The target is the plasmid partitioning protein ParA from the Pseudomonas syringae group, possibly just one domain of it: MSLHLCRIVDGELWIKSQRVCMPYPVDTFLLSGGKVLIRLEPSAGKVFNRNIFAILMTGEVLWQIDESPHGTQADKPFISLCCDDNDQIVVGCWNGVTYAVDAENGEIRVIQFDK

The starting design was a 92-residue minibinder: SLTEKEIKELLEEYERTQEEAARYIEIAQALGDERSLRNLKFAAGYARYAYKNFLEPAPDEKEREHRFETLLKHVRKVKEQIEKYKEKLRAQ

The two are predicted to dock like this:
Amino acid sequence: MSLHLCRIVDGELWIKSQRVCMPYPVDTFLLSGGKVLIRLEPSAGKVFNRNIFAILMTGEVLWQIDESPHGTQADKPFISLCCDDNDQIVVGCWNGVTYAVDAENGEIRVIQFDK
Amino acid sequence: SLTEKEIKELLEEYERTQEEAARYIEIAQALGDERSLRNLKFAAGYARYAYKNFLEPAPDEKEREHRFETLLKHVRKVKEQIEKYKEKLRAQ
Repeated sequence: MSLHLCRIVDGELWIKSQRVCMPYPVDTFLLSGGKVLIRLEPSAGKVFNRNIFAILMTGEVLWQIDESPHGTQADKPFISLCCDDNDQIVVGCWNGVTYAVDAENGEIRVIQFDK
Repeated sequence: SLTEKEIKELLEEYERTQEEAARYIEIAQALGDERSLRNLKFAAGYARYAYKNFLEPAPDEKEREHRFETLLKHVRKVKEQIEKYKEKLRAQ
């Protein structure tokens, strides 16, 4: 139904005919609760760990994801964004931890430590 | 130290593996298999970031070798997820 309203063109998110400007290319998006959640792909060599945003259909940013508090490395962005079997928003962090993301505010909760 | 041949072989294998993963991601998405879709996307995502890191100039050979091994590890994990999904499809 609303799937044709959002698209990524040359790393830019479009909602209808409106381009949503982001500091890095948009790699992927998903729709959740009337919001567009996007993952940015930071430039090589740049540290940008809070690389997931929720965008309202108006183009306005609702929230930016919390930074992972785990691990000692400086470079630990989120490298994946999808839903699980329970419609939870799930993200994988470069530090090997998997989080559930609160769709209303971008807060994260550990659901799995990776091997 | 890493040879040009070793690097070329890994990068070619990475590309082939990610192309195959993308095809199975499309299948999993079309079939609504959210568990398989998540597993494939996560593995591919880790490999993609490892690839990006490997391409960055490393400060020394030890770090470059570490990044090579990390990329190799994640490519193998993508291949494992692809094979797991292929077996699931065959069982149906």

The site lay across the target's strands and neighboring loops, taking in Ile79, Ser80, Cys82, Val90 through Trp94, and Thr98, along with Asp75, Pro77 and the loop from Glu41 to Gly45. The binder met it mainly with helix 2. All structures here were computed, so every binding effect is a prediction, not a measurement. Each variant made a single edit to the parent, the best binder up to that point.

E56V changed a glutamate in a binder loop that rested against the target's Ala44. The variant was predicted to gain affinity, and it became the parent. Valine kept that contact and also reached Gly45 of the target. A compact, nonpolar side chain probably suited these small residues, which offered no charge for a glutamate to pair with.

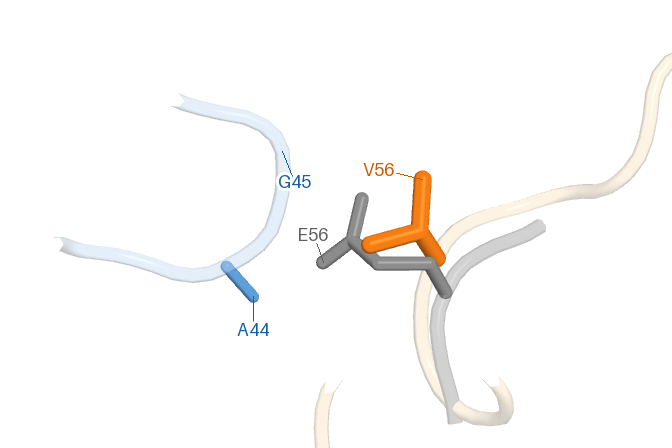
E56V beside target Ala44 and Gly45, with the old side chain in gray, the new one in orange and target residues in blue. Dashes in these pictures mark polar contacts in a single prediction; some don't hold up in repeat predictions, and the text doesn't count them.

K52I replaced a helix 2 lysine that formed a salt bridge with target Glu41, hydrogen-bonded to the Pro42 backbone and touched Ala44. Modelled binding was about as strong as in the parent, so lysine stayed. Isoleucine lost the polar bonds but still lay against Glu41 and Ala44, suggesting that nonpolar contact could make up for them.

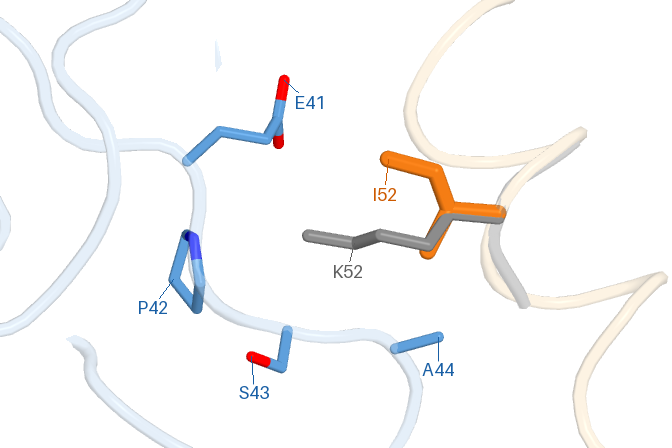
K52I with the target loop from Glu41 to Ala44.

Y49I, also on helix 2, removed a tyrosine that hydrogen-bonded to target Asp75 and leaned on Pro77, Ile79 and Trp94. Versus the parent, the variant was predicted to be about as good a binder, and it was not kept. Isoleucine held only Ile79 and Trp94, while binder Glu34 and Arg38 picked up contacts with target Asp84 and Cys82. The aromatic ring appeared dispensable.

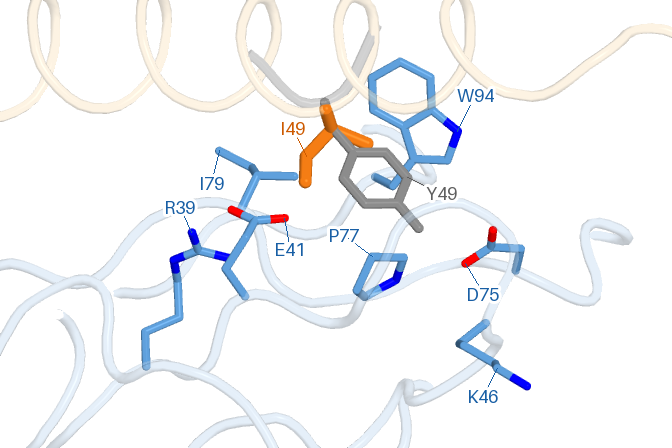
Y49I among target residues including Asp75, Pro77, Ile79 and Trp94.

R48K swapped a helix 2 arginine that paired with the target's Asp27 and Glu41 while sitting near its like-charged Arg39. Following the edit, the binder was expected to hold about as strongly as before, and arginine stayed. Lysine made the same salt bridges and had the same positive neighbor, so either basic residue seemed to serve.

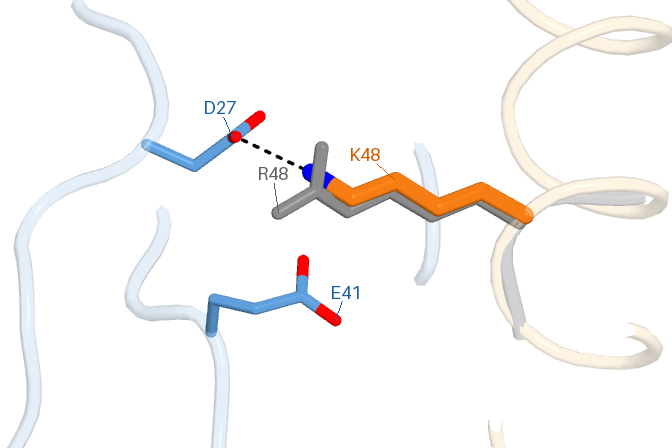
R48K with target Asp27 and Glu41.

On helix 3, T70W enlarged a threonine that only grazed target Trp94. Incorporating it was predicted to reduce affinity, and it was dropped. The new ring did settle against Trp94, but binder Ala50 lost its contact there, and binder Val56 lost target Gly45. The added bulk may have nudged the binder out of its fit.

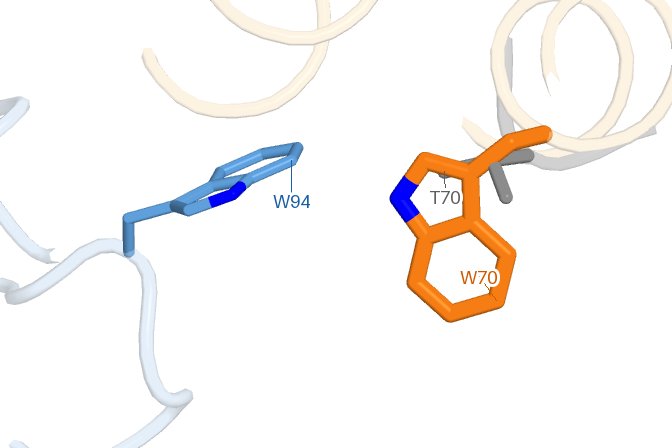
T70W next to target Trp94.

F42N took out the helix 2 phenylalanine that spread over the target's Ser80, Cys82, Val90, Val91, Gly92 and Thr98. The variant was computed to keep roughly the affinity of the parent, which stayed in place. Asparagine traded the broad contact for hydrogen bonds to Ser80 and Thr98, and among other shifts, binder Tyr46 gained one to target Asp114. Those bonds plausibly offset the lost ring.

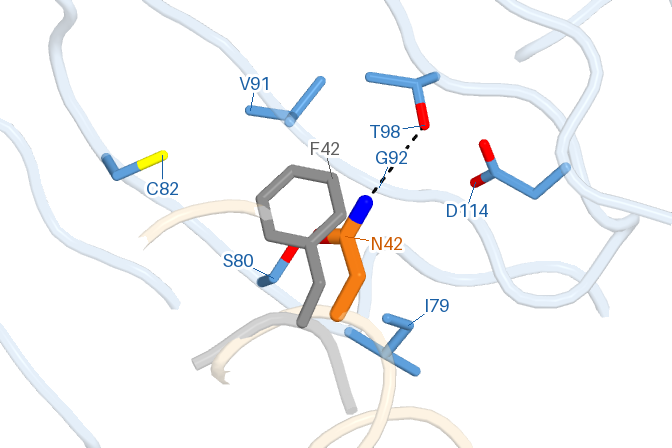
F42N with target residues including Ser80, Cys82, Gly92, Thr98 and Asp114.

Y49D put an aspartate where the tyrosine had met target Asp75, Pro77, Ile79 and Trp94. Predicted binding was far weaker than in the parent, and the edit was discarded. The binder could no longer be placed reliably, so its contacts could not be read. A short, negative side chain may have been a poor match for nonpolar surface beside the negative Asp75.

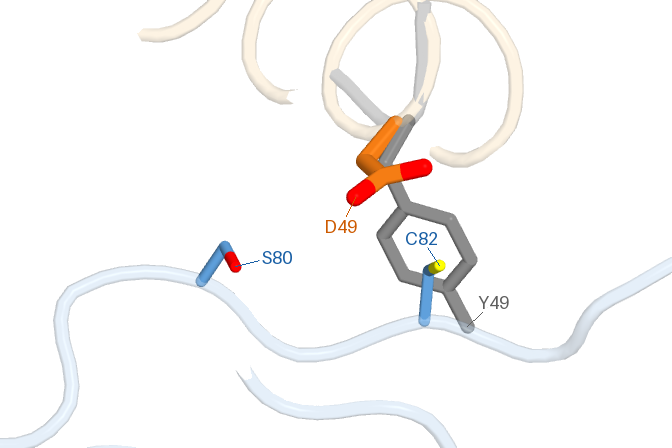
Y49D with the old binder laid onto the new pose, showing target Ser80 and Cys82.

H74V changed a helix 3 histidine that lay against target Trp94. Versus the parent, this was computed to be a comparable binder, and histidine remained. Valine made no lasting contact with the target, and binder Phe42 shifted from target Ser80, Cys82 and Val90 toward Ile79. The histidine's contact apparently added little, or shifts elsewhere balanced its loss.

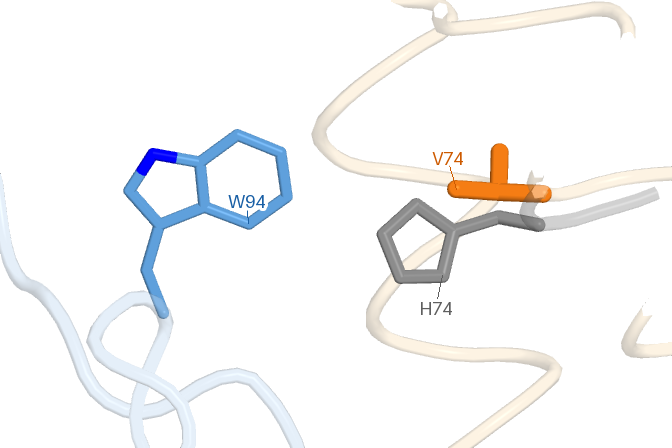
H74V and target Trp94.

K41E reversed the charge of a helix 2 lysine resting on target Cys82. Following the edit, the binder was predicted to bind more weakly, so lysine stayed. Glutamate only brushed the target's Leu81 and Cys82, and binder Arg38 moved from target Val90 to Cys82. With Asp84 and Asp85 just along the target chain, an added negative charge may have been unwelcome.

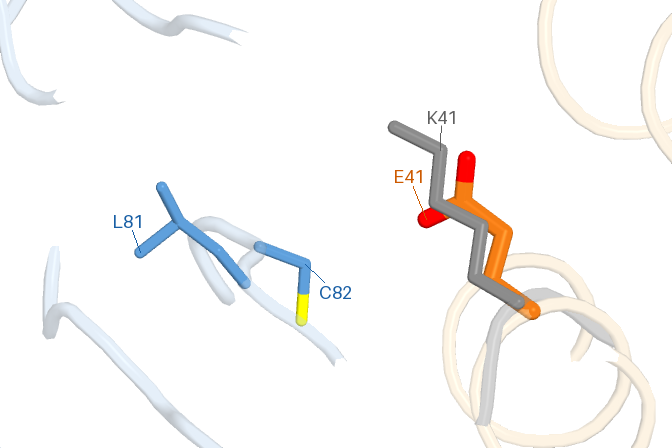
K41E beside target Leu81 and Cys82.

V56K returned to the loop, where valine touched target Ala44 and Gly45. Incorporating lysine lowered the computed affinity, and valine was retained. Lysine kept Ala44 and formed a salt bridge with target Asp75, but lost Gly45, while binder Arg38 lost target Val90. A salt bridge from a long, flexible side chain was probably worth less here than valine's close fit.

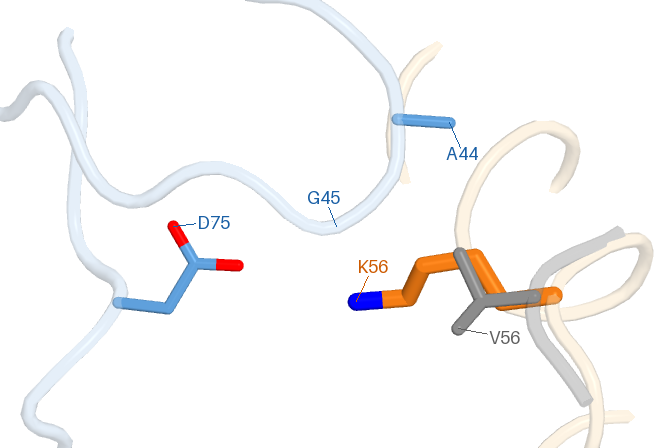
V56K with target Ala44, Gly45 and Asp75.

F42Y added a hydroxyl to the ring covering target Ser80, Cys82, Val90 through Gly92, and Thr98. The variant was predicted to lose a great deal of affinity and was set aside. Tyrosine kept only Gly92 and Thr98, and binder Val56 slipped off target Gly45. Since asparagine had been tolerated, the likely trouble was the extra length more than polarity itself.

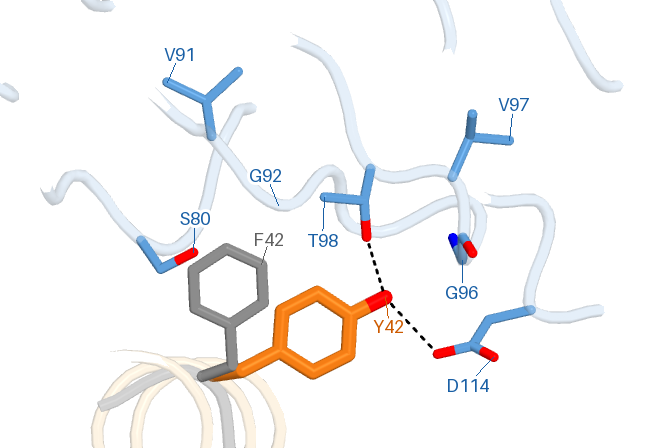
F42Y with target residues including Ser80, Val91, Gly92 and Thr98.

K52N shortened the lysine that reached target Glu41, Pro42 and Ala44. In this variant the modelled hold on the target was weaker, and the parent stood. Asparagine retained just a hydrogen bond to Glu41. Isoleucine had given up the salt bridge without a clear cost, so the loss here probably came from no longer lying against Glu41 and Ala44.

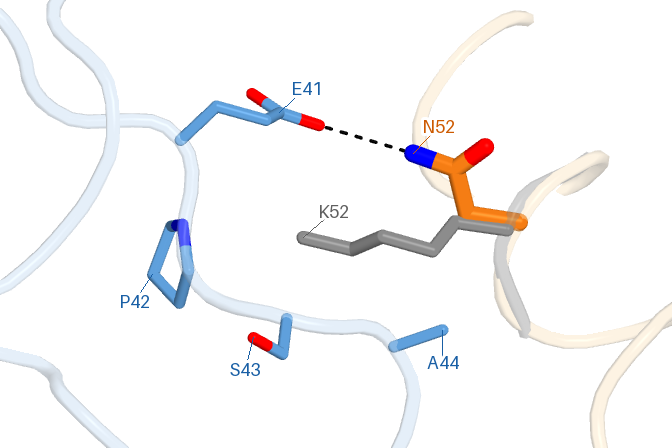
K52N alongside target Glu41, Pro42, Ser43 and Ala44.

N53K lengthened a helix 2 asparagine that scarcely reached target Asp75 and Trp94. Versus the parent, the variant was predicted to bind about equally well, and it was not carried forward. Lysine formed a salt bridge with Asp75 and rested on Trp94, but binder Val56 lost target Gly45. The gains and the loss may have cancelled.

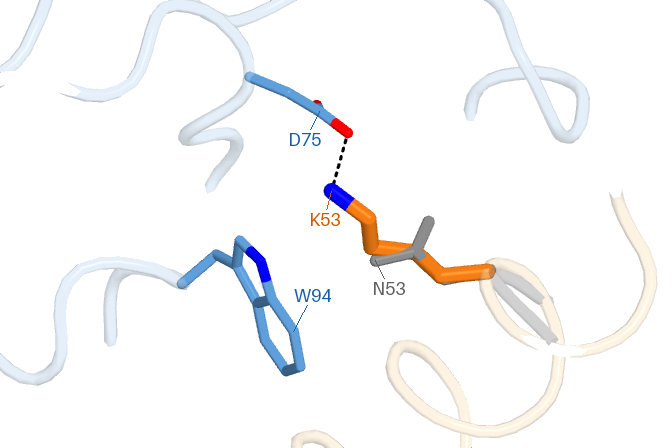
N53K with target Asp75 and Trp94.

Y49Q placed a glutamine at the tyrosine's spot against target Asp75, Pro77, Ile79 and Trp94. Following the edit, the binder was predicted to bind more strongly, and it became the parent, now carrying E56V and Y49Q. Glutamine kept Pro77, Ile79 and Trp94 without the bond to Asp75, and binder Val56 lost target Gly45. Being neutral and longer may have set glutamine apart from aspartate, but the contacts did not explain its advantage over tyrosine.

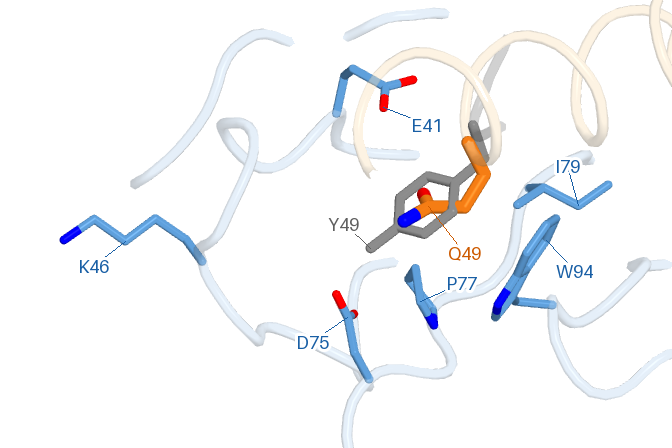
Y49Q among target residues including Asp75, Pro77, Ile79 and Trp94.

F42Y was then tried on this parent, where phenylalanine covered the same patch around target Val90 and Gly92. Incorporating it reduced the predicted affinity, and phenylalanine stayed. Tyrosine touched Gly92 and hydrogen-bonded to target Thr98, while binder Tyr46 traded its packing against target Gly96 for a backbone hydrogen bond. The new bonds seemingly could not repay a poorly seated ring.

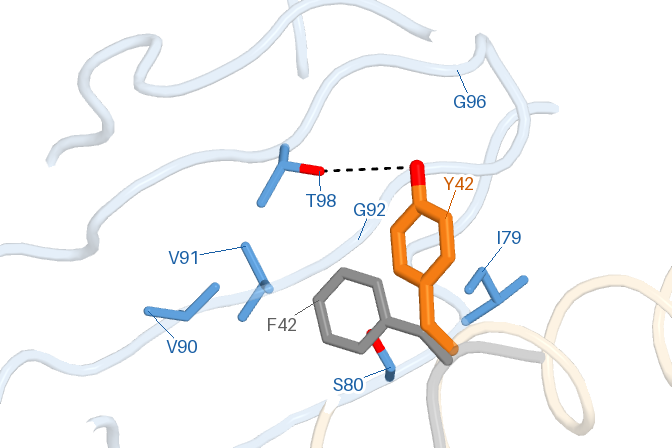
F42Y with target residues including Val90, Gly92, Gly96 and Thr98.

E34S trimmed a helix 2 glutamate that lay against target Asp84. The variant was expected to keep about the parent's affinity and was not adopted. Serine still touched Asp84 and added a hydrogen bond to target Asp85. Removing a negative charge beside these aspartates might have helped, but this edge of the site seemed to matter little.

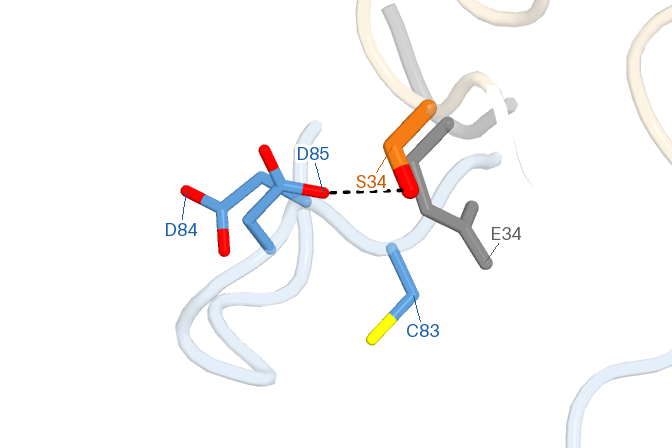
E34S beside target Cys83, Asp84 and Asp85.

R48K came up again, with the arginine now salt-bridged to target Glu41 and still near Arg39. Computed binding was about as strong as in the parent, which was retained. Lysine paired with both Asp27 and Glu41 of the target and no longer sat close to Arg39. That tidier arrangement brought no clear benefit, perhaps because water screens surface charges.

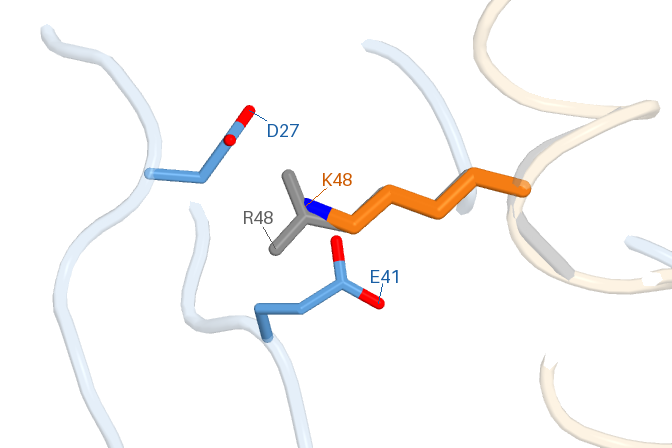
R48K facing target Asp27 and Glu41.

K41T put a threonine in place of the lysine touching target Cys82. Versus the parent, it was predicted to be a similarly good binder, and lysine stayed. Threonine preserved the Cys82 contact. Read alongside K41E, this suggested that the position needed no positive charge, provided it kept that contact and did not turn acidic.

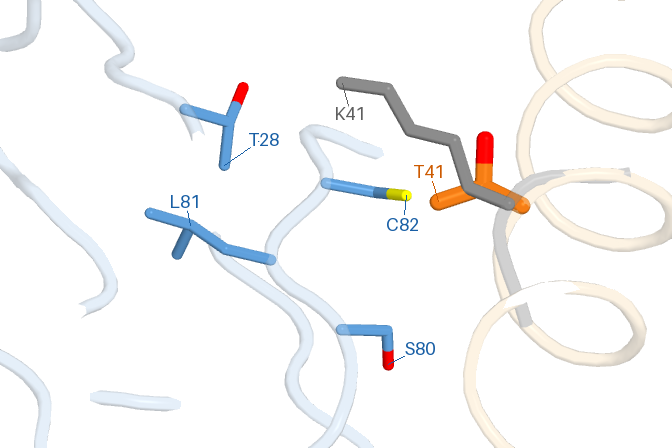
K41T with target Thr28, Ser80, Leu81 and Cys82.

K52N was repeated on the parent carrying Gln49, whose lysine still engaged target Glu41, Pro42 and Ala44. Following the edit, the binder was predicted to bind far more weakly, and the edit was rejected. No dependable placement on the target emerged, so contacts could not explain the larger drop. As before, asparagine may have offered that loop too little nonpolar surface.

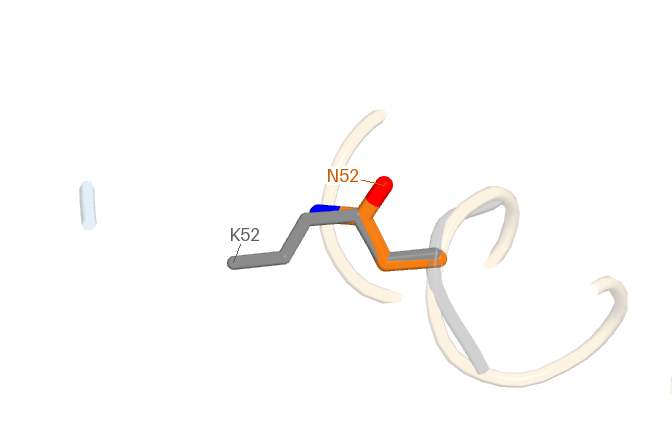
K52N with the old binder laid onto the new pose and no target residue near enough to draw.

The best design overall carried E56V and Y49Q, had a confidently modelled interface, and was predicted to bind far better than the start: SLTEKEIKELLEEYERTQEEAARYIEIAQALGDERSLRNLKFAAGYARQAYKNFLVPAPDEKEREHRFETLLKHVRKVKEQIEKYKEKLRAQ

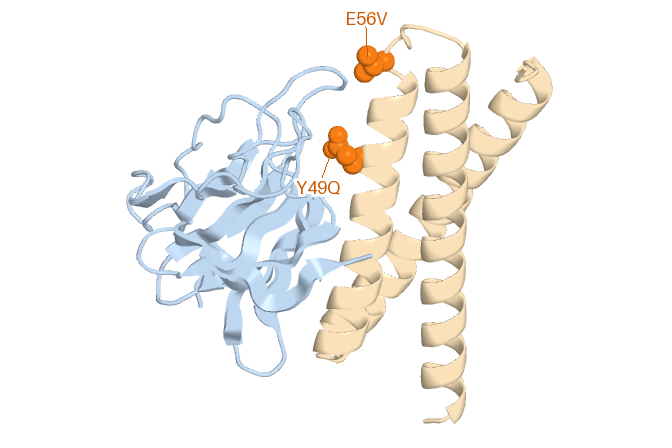
The final complex, with the target in pale blue, the binder in pale orange and the side chains from E56V and Y49Q as orange spheres.

For this target, the predictions favored a helix laid across the strands, with binder Phe42 on the patch around target Gly92. Asparagine could stand in there, whereas tyrosine hurt on both parents. Binder Tyr46, never edited, lay against target Ile79, Cys93, Trp94 and Gly96 and hydrogen-bonded to the Cys93 backbone. Binder position 49 did well with a neutral side chain reaching target Ile79 and Trp94, with glutamine the best tried and aspartate the one to avoid.

Along the target's Glu41 loop, the predictions favored a compact valine at binder position 56 over either charged residue, and a side chain with ample nonpolar surface, lysine or isoleucine, at 52. Arginine and lysine served alike at 48. Binder positions 34, 53 and 74 tolerated the edits tried, while glutamate at 41 and a bulky tryptophan at 70 were best avoided. Across the site, an extra salt bridge or hydrogen bond was no guarantee of better predicted binding, and the fit of each side chain seemed to count for more.